A binder for the STAS/SEC14 domain-containing protein from Sphingobium faced a site of mixed chemistry. Hydrophobic side chains lay close to small hydroxyl groups and to charges of both signs, so the problem was to cover the nonpolar surface while accommodating its polar neighbours.

Target sequence: MVEIDLLSDPDGIMAIFASGQWELVDVDLLYRNLRIELSRRRAHGRPIRILFDITEALRPSEAVAARTLWQMQRTFQPSDRVAILTNDIDQKKRLRLLLESTNVAVFSSKLPSEMWLTSDIDRPY

Starting minibinder: MSRERKIFELFKREPFSPEDLREFFRFVKEEHPGVFTGDRFKELKKILEKNGGSDTPAAFILLFEYLDDRGIDYLSFLIELIKEREKR

Structure prediction before any mutation:
Amino acid sequence: MVEIDLLSDPDGIMAIFASGQWELVDVDLLYRNLRIELSRRRAHGRPIRILFDITEALRPSEAVAARTLWQMQRTFQPSDRVAILTNDIDQKKRLRLLLESTNVAVFSSKLPSEMWLTSDIDRPY
Amino acid sequence: MSRERKIFELFKREPFSPEDLREFFRFVKEEHPGVFTGDRFKELKKILEKNGGSDTPAAFILLFEYLDDRGIDYLSFLIELIKEREKR
């Protein structure tokens, strides 16, 4: 199950919550909806700051993970900041390596993720 | 509401200061006297220097990640820090 919670937040953080088992259709639906919302925010000159909270999501299949990476690459711009929040230490390490040269950072604690998203700091770790 | 959310909401109103960083170090060191020593801490210091080590928010982010990796509940120390700030 995937829920997008586009909270009105003074800090401008867009929260996305994932739970349960993800399928390819869930990924495509999420990114279709996300791109609509990003277009609205960019039109108003708002910086894009996203927290993907996957702490309640099951580990995706290889196919779903690959589709997600493809969607991220075609959706996010270099000026965007994206944080992934996971409670799985192995997943954190793997994702950090996979996303090393991107504007996507991976955290296991919410507080540093939100601090980084609202800061000008280039390197969160 | 989680402890993390409560703390984040509070610090949106009153950001961390260099004094807060110094007090945080003191609180953690009192409870875990060896945590800021050895090769792992030396690596943290090198990263802090590369990222503009006087930048208080950057220092806190890196420090939270350092403590989290060691299984230390940094949130309990932040709660104490908030209480000390309110006394001032």
């Amino acid at each position: 199950m995937v829920e997008i919670d586009l909270l009105s937040d003074p800090d401008g953080i867009m929260a996305i919550f994932a739970s349960g088992q993800w399928e390819l259709v869930d990924v495509d639906l999420l990114y279709r909806n996300l791109r609509i919302e990003l277009s609205r925010r960019r039109a108003h000159g708002r910086p894009i700051r996203i927290l993907f909270d996957i702490t309640e999501a099951l580990r995706p299949s290889e196919a779903v993970a690959a589709r997600t990476l493809w969607q991220m690459q075609r959706t996010f711009q270099p000026s965007d900041r994206v944080a992934i929040l996971t409670n799985d230490i192995d997943q954190k390490k793997r994702l950090r390596l996979l996303l090393e040269s991107t504007n996507v950072a991976v955290f296991s604690s919410k507080l540093p993720s939100e601090m980084w998203l609202t800061s000008d700091i280039d390197r969160p770790y | 509401m989680s402890r993390e959310r409560k703390i984040f909401e509070l610090f949106k109103r009153e950001p961390f200061s260099p004094e807060d960083l110094r007090e945080f170090f003191r609180f953690v060191k009192e409870e875990h006297p060896g945590v800021f020593t050895g090769d792992r801490f030396k690596e943290l210091k090198k990263i802090l220097e590369k990222n503009g080590g006087s930048d208080t928010p950057a220092a806190f982010i890196l420090l939270f990640e350092y403590l989290d990796d060691r299984g230390i509940d940094y949130l309990s120390f932040l709660i104490e820090l908030i209480k000390e700030r309110e006394k001032r």

All structures and outcomes here were computed, and may not reflect real binding.

The binder had 88 residues, so higher numbers belong to the target, and lower ones to the binder unless stated otherwise. Initially, helix 4 lay against Met115, Trp116 and their neighbours and offered acids to Lys92 and Arg96, while helices 1 and 5 met Leu111. Each variant was compared with the parent sequence, the best design up to that point.

## Variant 1: position 68

Introduced into the starting design, Asp68 to Ala produced a predicted gain in binding. The helix 4 aspartate had hydrogen-bonded to Ser108, whereas alanine only grazed Ser108 and Ser109. Glu65 took up a hydrogen bond to Ser108 and Asp69 packed against Ile89, so removing one of several clustered acids may have let the others settle. This became the parent sequence.

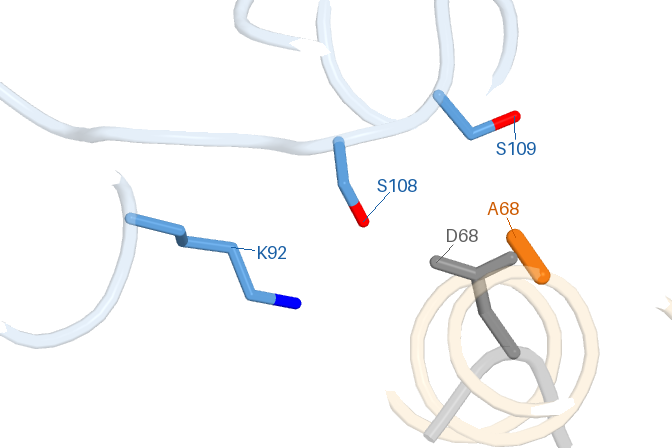
Asp68 to Ala beside target Lys92, Ser108 and Ser109, with the old side chain gray, the new one orange and target residues blue. Throughout, dashed lines are the polar contacts of just the one model drawn; some don't hold up in repeat predictions, and the text doesn't count them.

## Variant 2: position 64

Predicted affinity after Phe64 to Trp was sharply reduced. Both rings, projecting from helix 4, packed against Leu111, Pro112 and Met115, but Glu65 lost its hydrogen bond to Ser108. The larger indole found no new partner and may have crowded the patch.

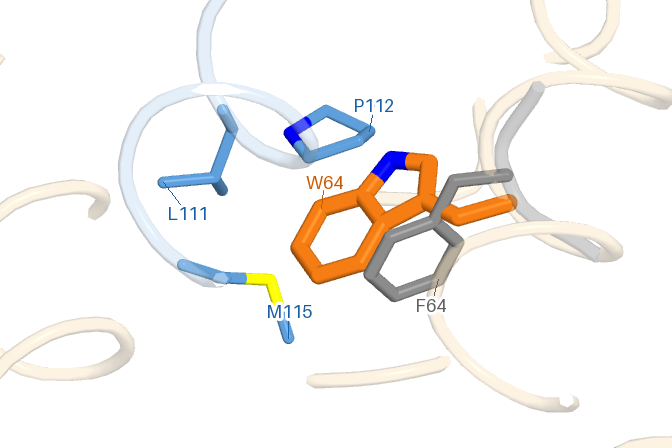
Phe64 to Trp with target Leu111, Pro112 and Met115.

## Variant 3: position 65

With Glu65 changed to Asp, the binder was expected to bind better. Glutamate had reached from helix 4 to Phe107, Ser108, Ser109 and Pro112, while aspartate kept only the salt bridges to Lys92 and Arg96. A shorter, less flexible acid perhaps held that charge pairing at lower cost. The mutation was carried forward.

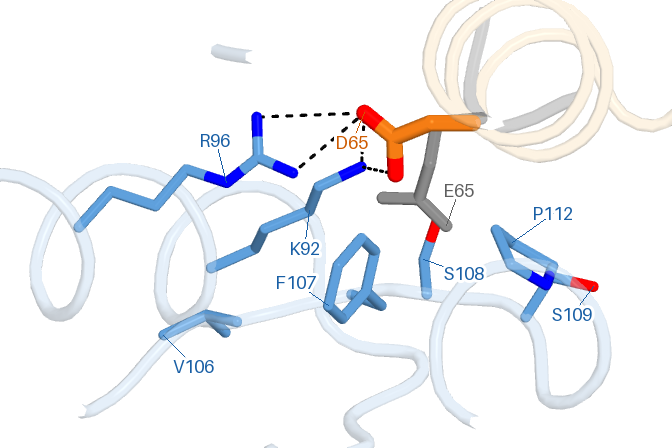
Glu65 to Asp with target Lys92, Arg96, Phe107 and Ser108.

## Variant 4: positions 60 and 69

The variant combining Phe60 to Leu and Asp69 to Met appeared, in the model, to have far lower affinity. In helix 4, Phe60 had brushed Met115, and Asp69 had engaged Ile89, Lys92 and Ser108. Neither replacement held a steady contact, and the binder shifted on the target. The two mutations' effects could not be separated.

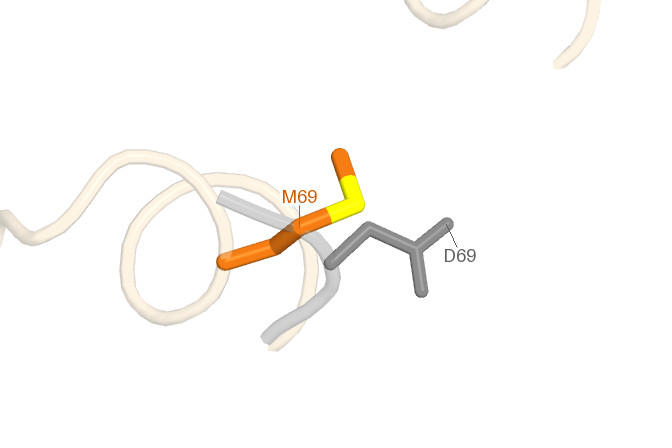
Asp69 to Met, with the old binder laid onto the new pose and no target residue near enough to draw.

## Variant 5: positions 55 and 65

Asp55 to Phe with Asp65 to Gly was classed as strongly affinity-lowering in the prediction. Asp55, in a loop, had only skimmed Ile121, while Asp65 had paired with Lys92 and Arg96. The model could no longer place the binder reliably. Losing those salt bridges and putting flexible glycine in a helix were plausible causes, though Phe55 may have contributed.

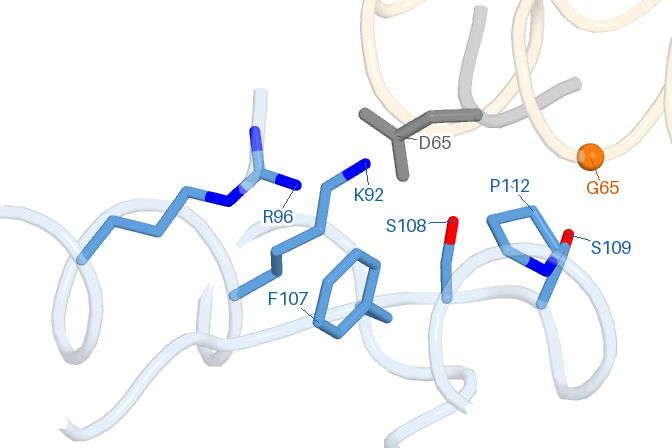
Asp65 to Gly with target Lys92, Arg96 and Phe107.

## Variant 6: position 78

The computed verdict on Leu78 to Arg was a large drop in affinity. The helix 5 leucine had lightly touched Leu111, arginine made no lasting contact, and Glu4 came away from Lys110. These small changes hardly explained the result; the charge may have disturbed the binder's own packing.

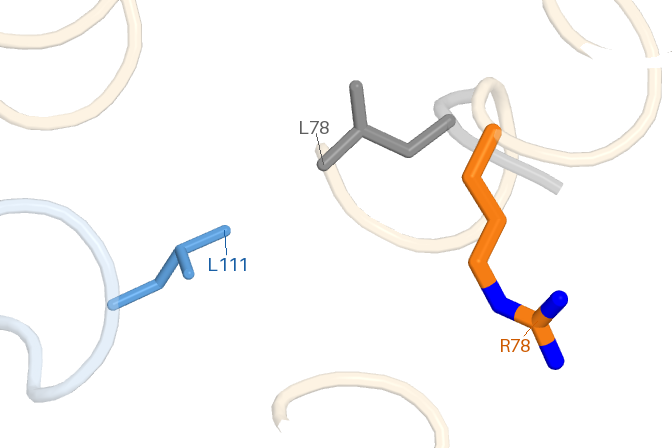
Leu78 to Arg near target Leu111.

## Variant 7: position 68

Introduced into the parent sequence, Ala68 to Gly produced a large predicted loss in binding. Alanine had made only glancing contact with Ser108 and Ser109, yet glycine left the binder's placement uncertain. Alanine favors helices and glycine loosens them, so the methyl group probably mattered for the shape of helix 4.

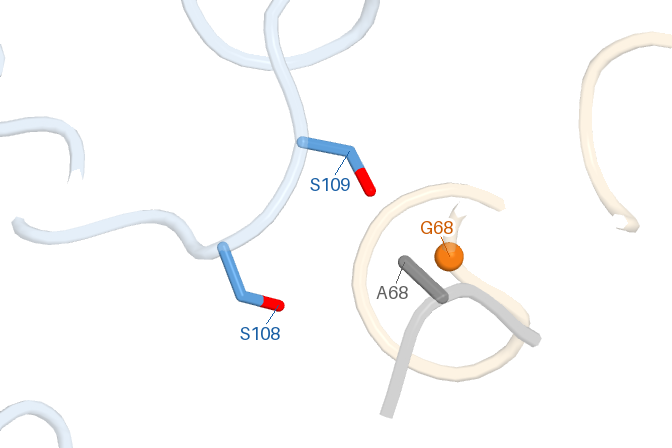
Ala68 to Gly beside target Ser108 and Ser109.

## Variant 8: position 7

Modelled affinity after Ile7 to Pro was essentially unchanged. Both residues just reached Leu111 from helix 1, although Arg5 lost a salt bridge to target Asp9. Proline usually disrupts helices, but may have been tolerated this near the chain's start. The parent sequence was retained.

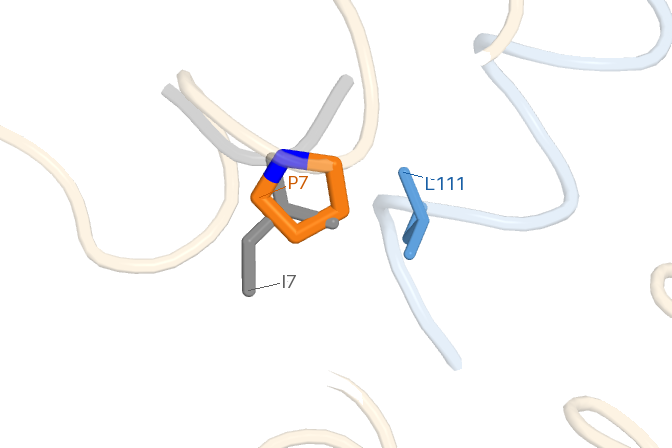
Ile7 to Pro near target Leu111.

## Variant 9: position 69

With Asp69 changed to Ser, the binder was expected to bind about equally well. Serine barely reached Ile89, Lys92 and Ser108, all former partners of the aspartate. Asp65 gained contacts with Phe107 and the Ser108 backbone, perhaps compensating. The salt bridge from position 69 thus seemed dispensable, but the mutation was not kept.

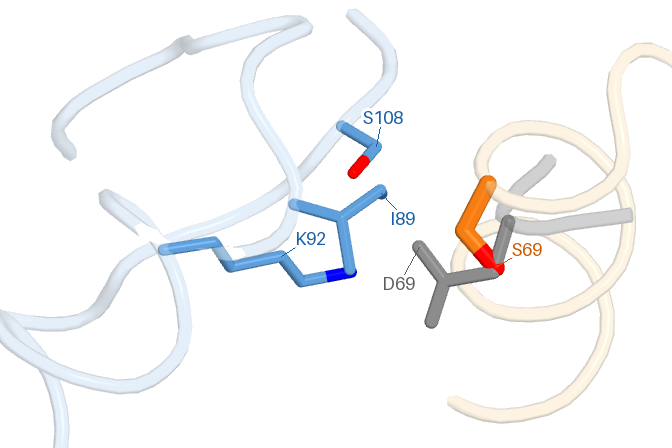
Asp69 to Ser with target Ile89, Lys92 and Ser108.

## Variant 10: positions 11 and 58

The variant carrying Phe11 to Tyr and Ala58 to Leu had much higher predicted affinity. In helix 1, Tyr11 packed against Met115, where phenylalanine had lacked a steady contact. In helix 4, Leu58 kept alanine's contact with Ile121 and extended to Pro124. Ile47 in helix 3 also met Tyr125. Wider coverage of hydrophobic surface probably helped, though neither mutation was tested alone. Both entered the parent sequence.

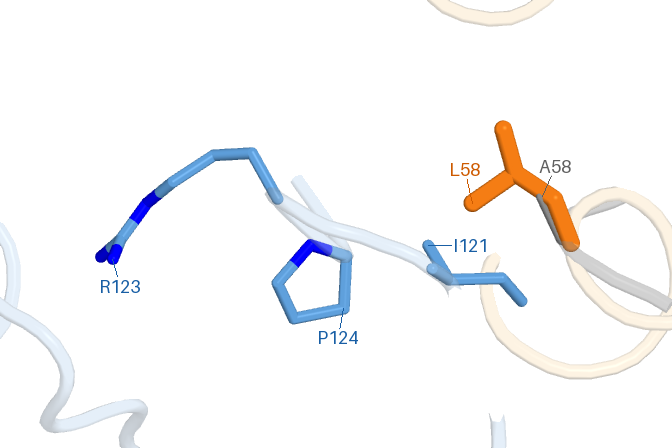
Ala58 to Leu with target Ile121, Arg123 and Pro124.

## Variant 11: position 8

Phe8 to Ser was classed as affinity-lowering by the model. The helix 1 ring had rested on Leu111, Glu114 and Met115, whereas serine scarcely reached Leu111 and Glu114. A small polar group presumably left this surface uncovered.

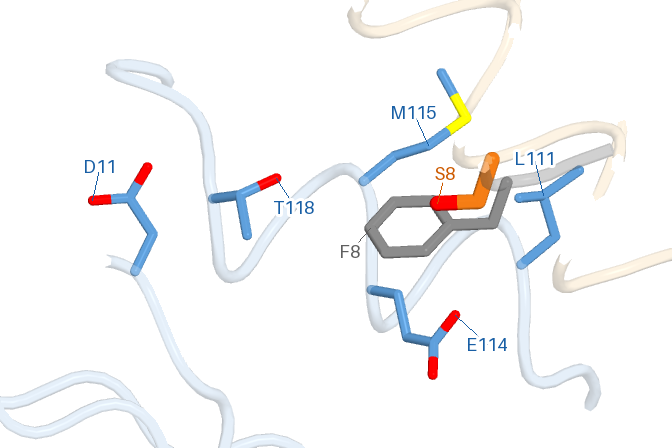
Phe8 to Ser with target Leu111, Glu114 and Met115.

## Variant 12: position 8

The computed verdict on Phe8 to Tyr was affinity-neutral. Tyrosine kept the packing against Leu111 and Glu114, lost that with Met115, and hydrogen-bonded to Thr118. Preserving the six-membered ring seemed sufficient, and the hydroxyl brought no net benefit. Phenylalanine stayed.

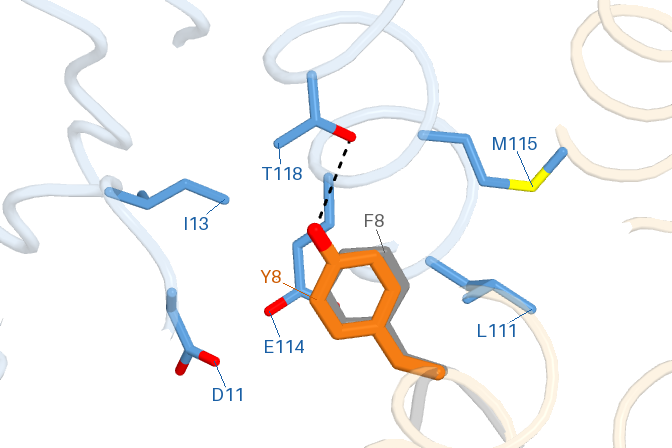
Phe8 to Tyr with target Leu111, Glu114, Met115 and Thr118.

## Variant 13: positions 8 and 75

Introduced together, Phe8 to His and Leu75 to Glu produced a predicted loss in binding. Histidine packed against Leu111 and Glu114 and hydrogen-bonded to target Asp11 and Glu114, but missed Met115. In helix 5, Glu75 lost leucine's faint contact with Leu111. Both mutations made hydrophobic positions more polar, and either could have been responsible.

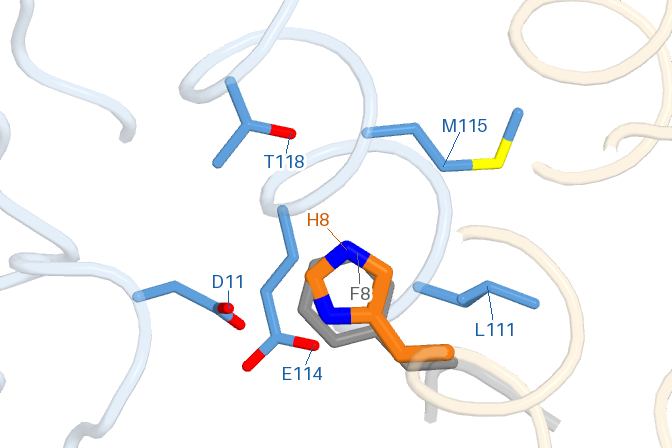
Phe8 to His with target Asp11, Leu111 and Glu114.

## Variant 14: position 8

Predicted affinity after Phe8 to Leu was reduced. Leucine packed against Leu111 and Glu114 but not Met115. Since tyrosine had given up Met115 without penalty, the likelier shortcoming was the absence of a broad, flat ring.

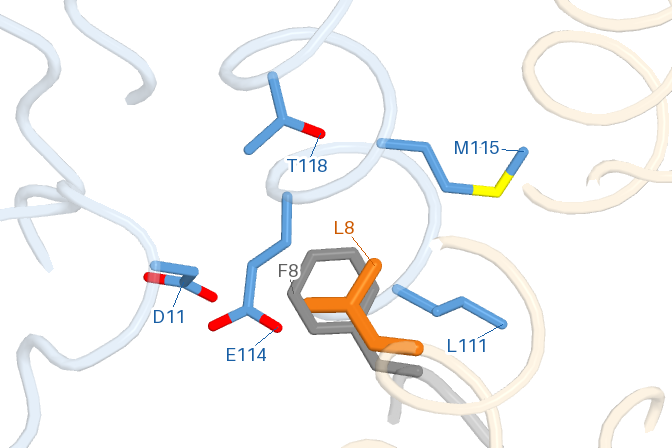
Phe8 to Leu with target Leu111, Glu114 and Met115.

## Variant 15: position 69

With Asp69 changed to Glu, binding was expected to stay about the same. The longer acid kept the Lys92 salt bridge and reached Ile89, while elsewhere Leu58 lost Pro124 and Asp65 gained Phe107 and Ser108. Position 69 again seemed tolerant of polar residues, and the parent sequence stood.

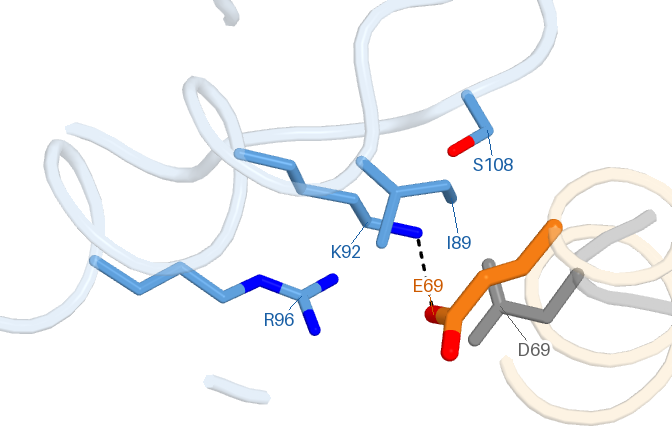
Asp69 to Glu with target Ile89, Lys92 and Ser108.

## Variant 16: positions 8 and 69

The variant pairing Phe8 to Tyr with Asp69 to Glu appeared to match the parent sequence in computed affinity. Tyr8 packed against Leu111 and Glu114, this time without bonding to Thr118, and Glu69 again met Ile89 and Lys92. Two individually neutral mutations remained neutral together, and neither was adopted.

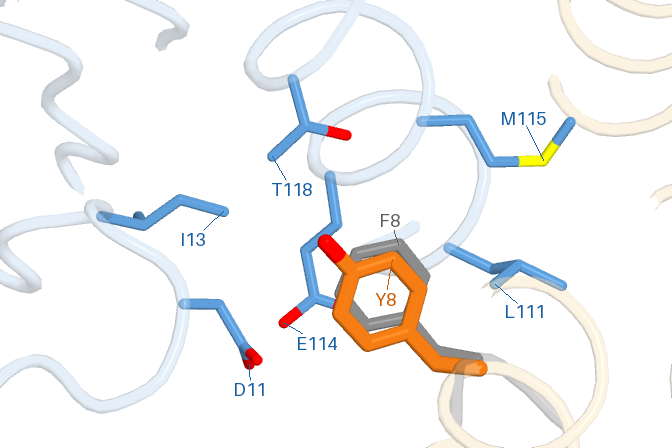
Phe8 to Tyr with target Leu111, Glu114 and Thr118.

## Variant 17: position 74

Tyr74 to Ile was classed as affinity-lowering in the prediction. From helix 5, tyrosine had hydrogen-bonded to Ser109 and packed against it and Leu111. Isoleucine only brushed Leu111, and Ile47 lost Tyr125. This polar and nonpolar boundary probably suited a long ring tipped with a hydroxyl.

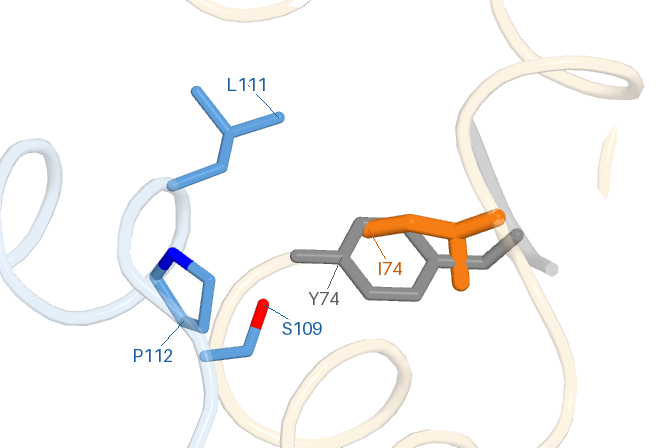
Tyr74 to Ile with target Ser109, Leu111 and Pro112.

## Variant 18: position 4

The computed verdict on Glu4 to Phe was reduced affinity. The helix 1 glutamate had packed against Lys110 and Leu111, close to the like charge of Glu114, and phenylalanine packed against all of them. The contacts did not readily explain the loss, though Arg5 now approached the similarly charged Lys110 while also pairing with Glu114.

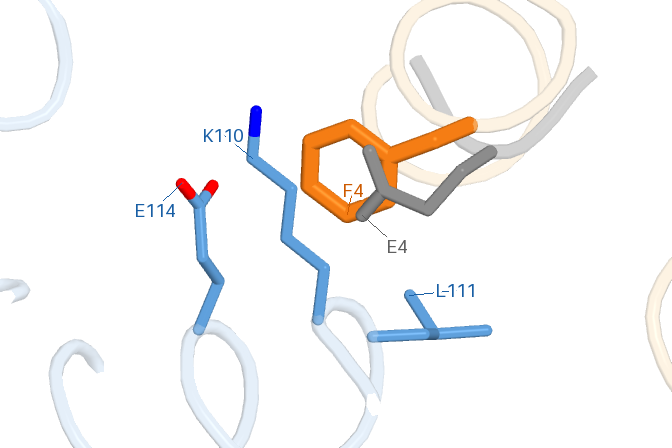
Glu4 to Phe with target Lys110, Leu111 and Glu114.

## The resulting design

Variant 10 was the best overall, carrying Phe11 to Tyr, Ala58 to Leu, Glu65 to Asp and Asp68 to Ala. It was predicted to bind far better than the starting design, with a confidently modelled interface.

Final sequence: MSRERKIFELYKREPFSPEDLREFFRFVKEEHPGVFTGDRFKELKKILEKNGGSDTPLAFILLFDYLADRGIDYLSFLIELIKEREKR

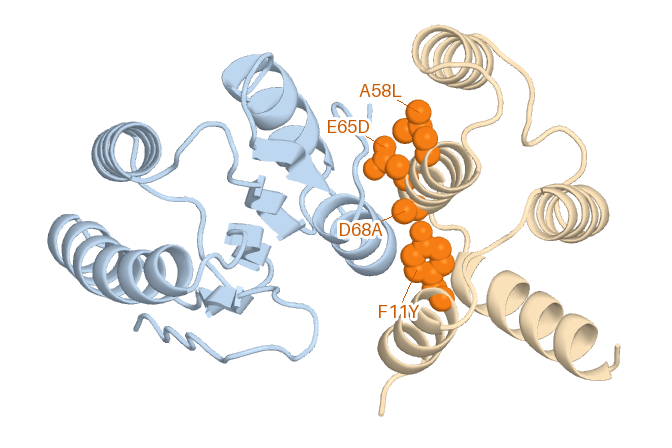
The final complex, with the target pale blue, the binder pale orange and side chains that differ from the start as orange spheres.

## What the target wanted

The predictions favored broad hydrophobic coverage of Leu111, Pro112, Met115 and Trp116. This came from Phe or Tyr at binder position 8, Phe rather than Trp at 64, and Ile61, which was never varied. Tyr11 and Leu58, favored as a pair, added packing at Met115 and Pro124.

At the polar edge, the predictions favored a short acid at 65 facing Lys92 and Arg96, alanine at 68 beside Ser108, and tyrosine at 74 against Ser109. Position 69 accepted Asp, Glu or Ser.

They argued against glycine in helix 4, Ser or Leu at 8, arginine in place of Leu78, and phenylalanine in place of Glu4. Extra contacts alone were a poor guide, since the fit of each side chain and its support for the binder's helices seemed to matter as well.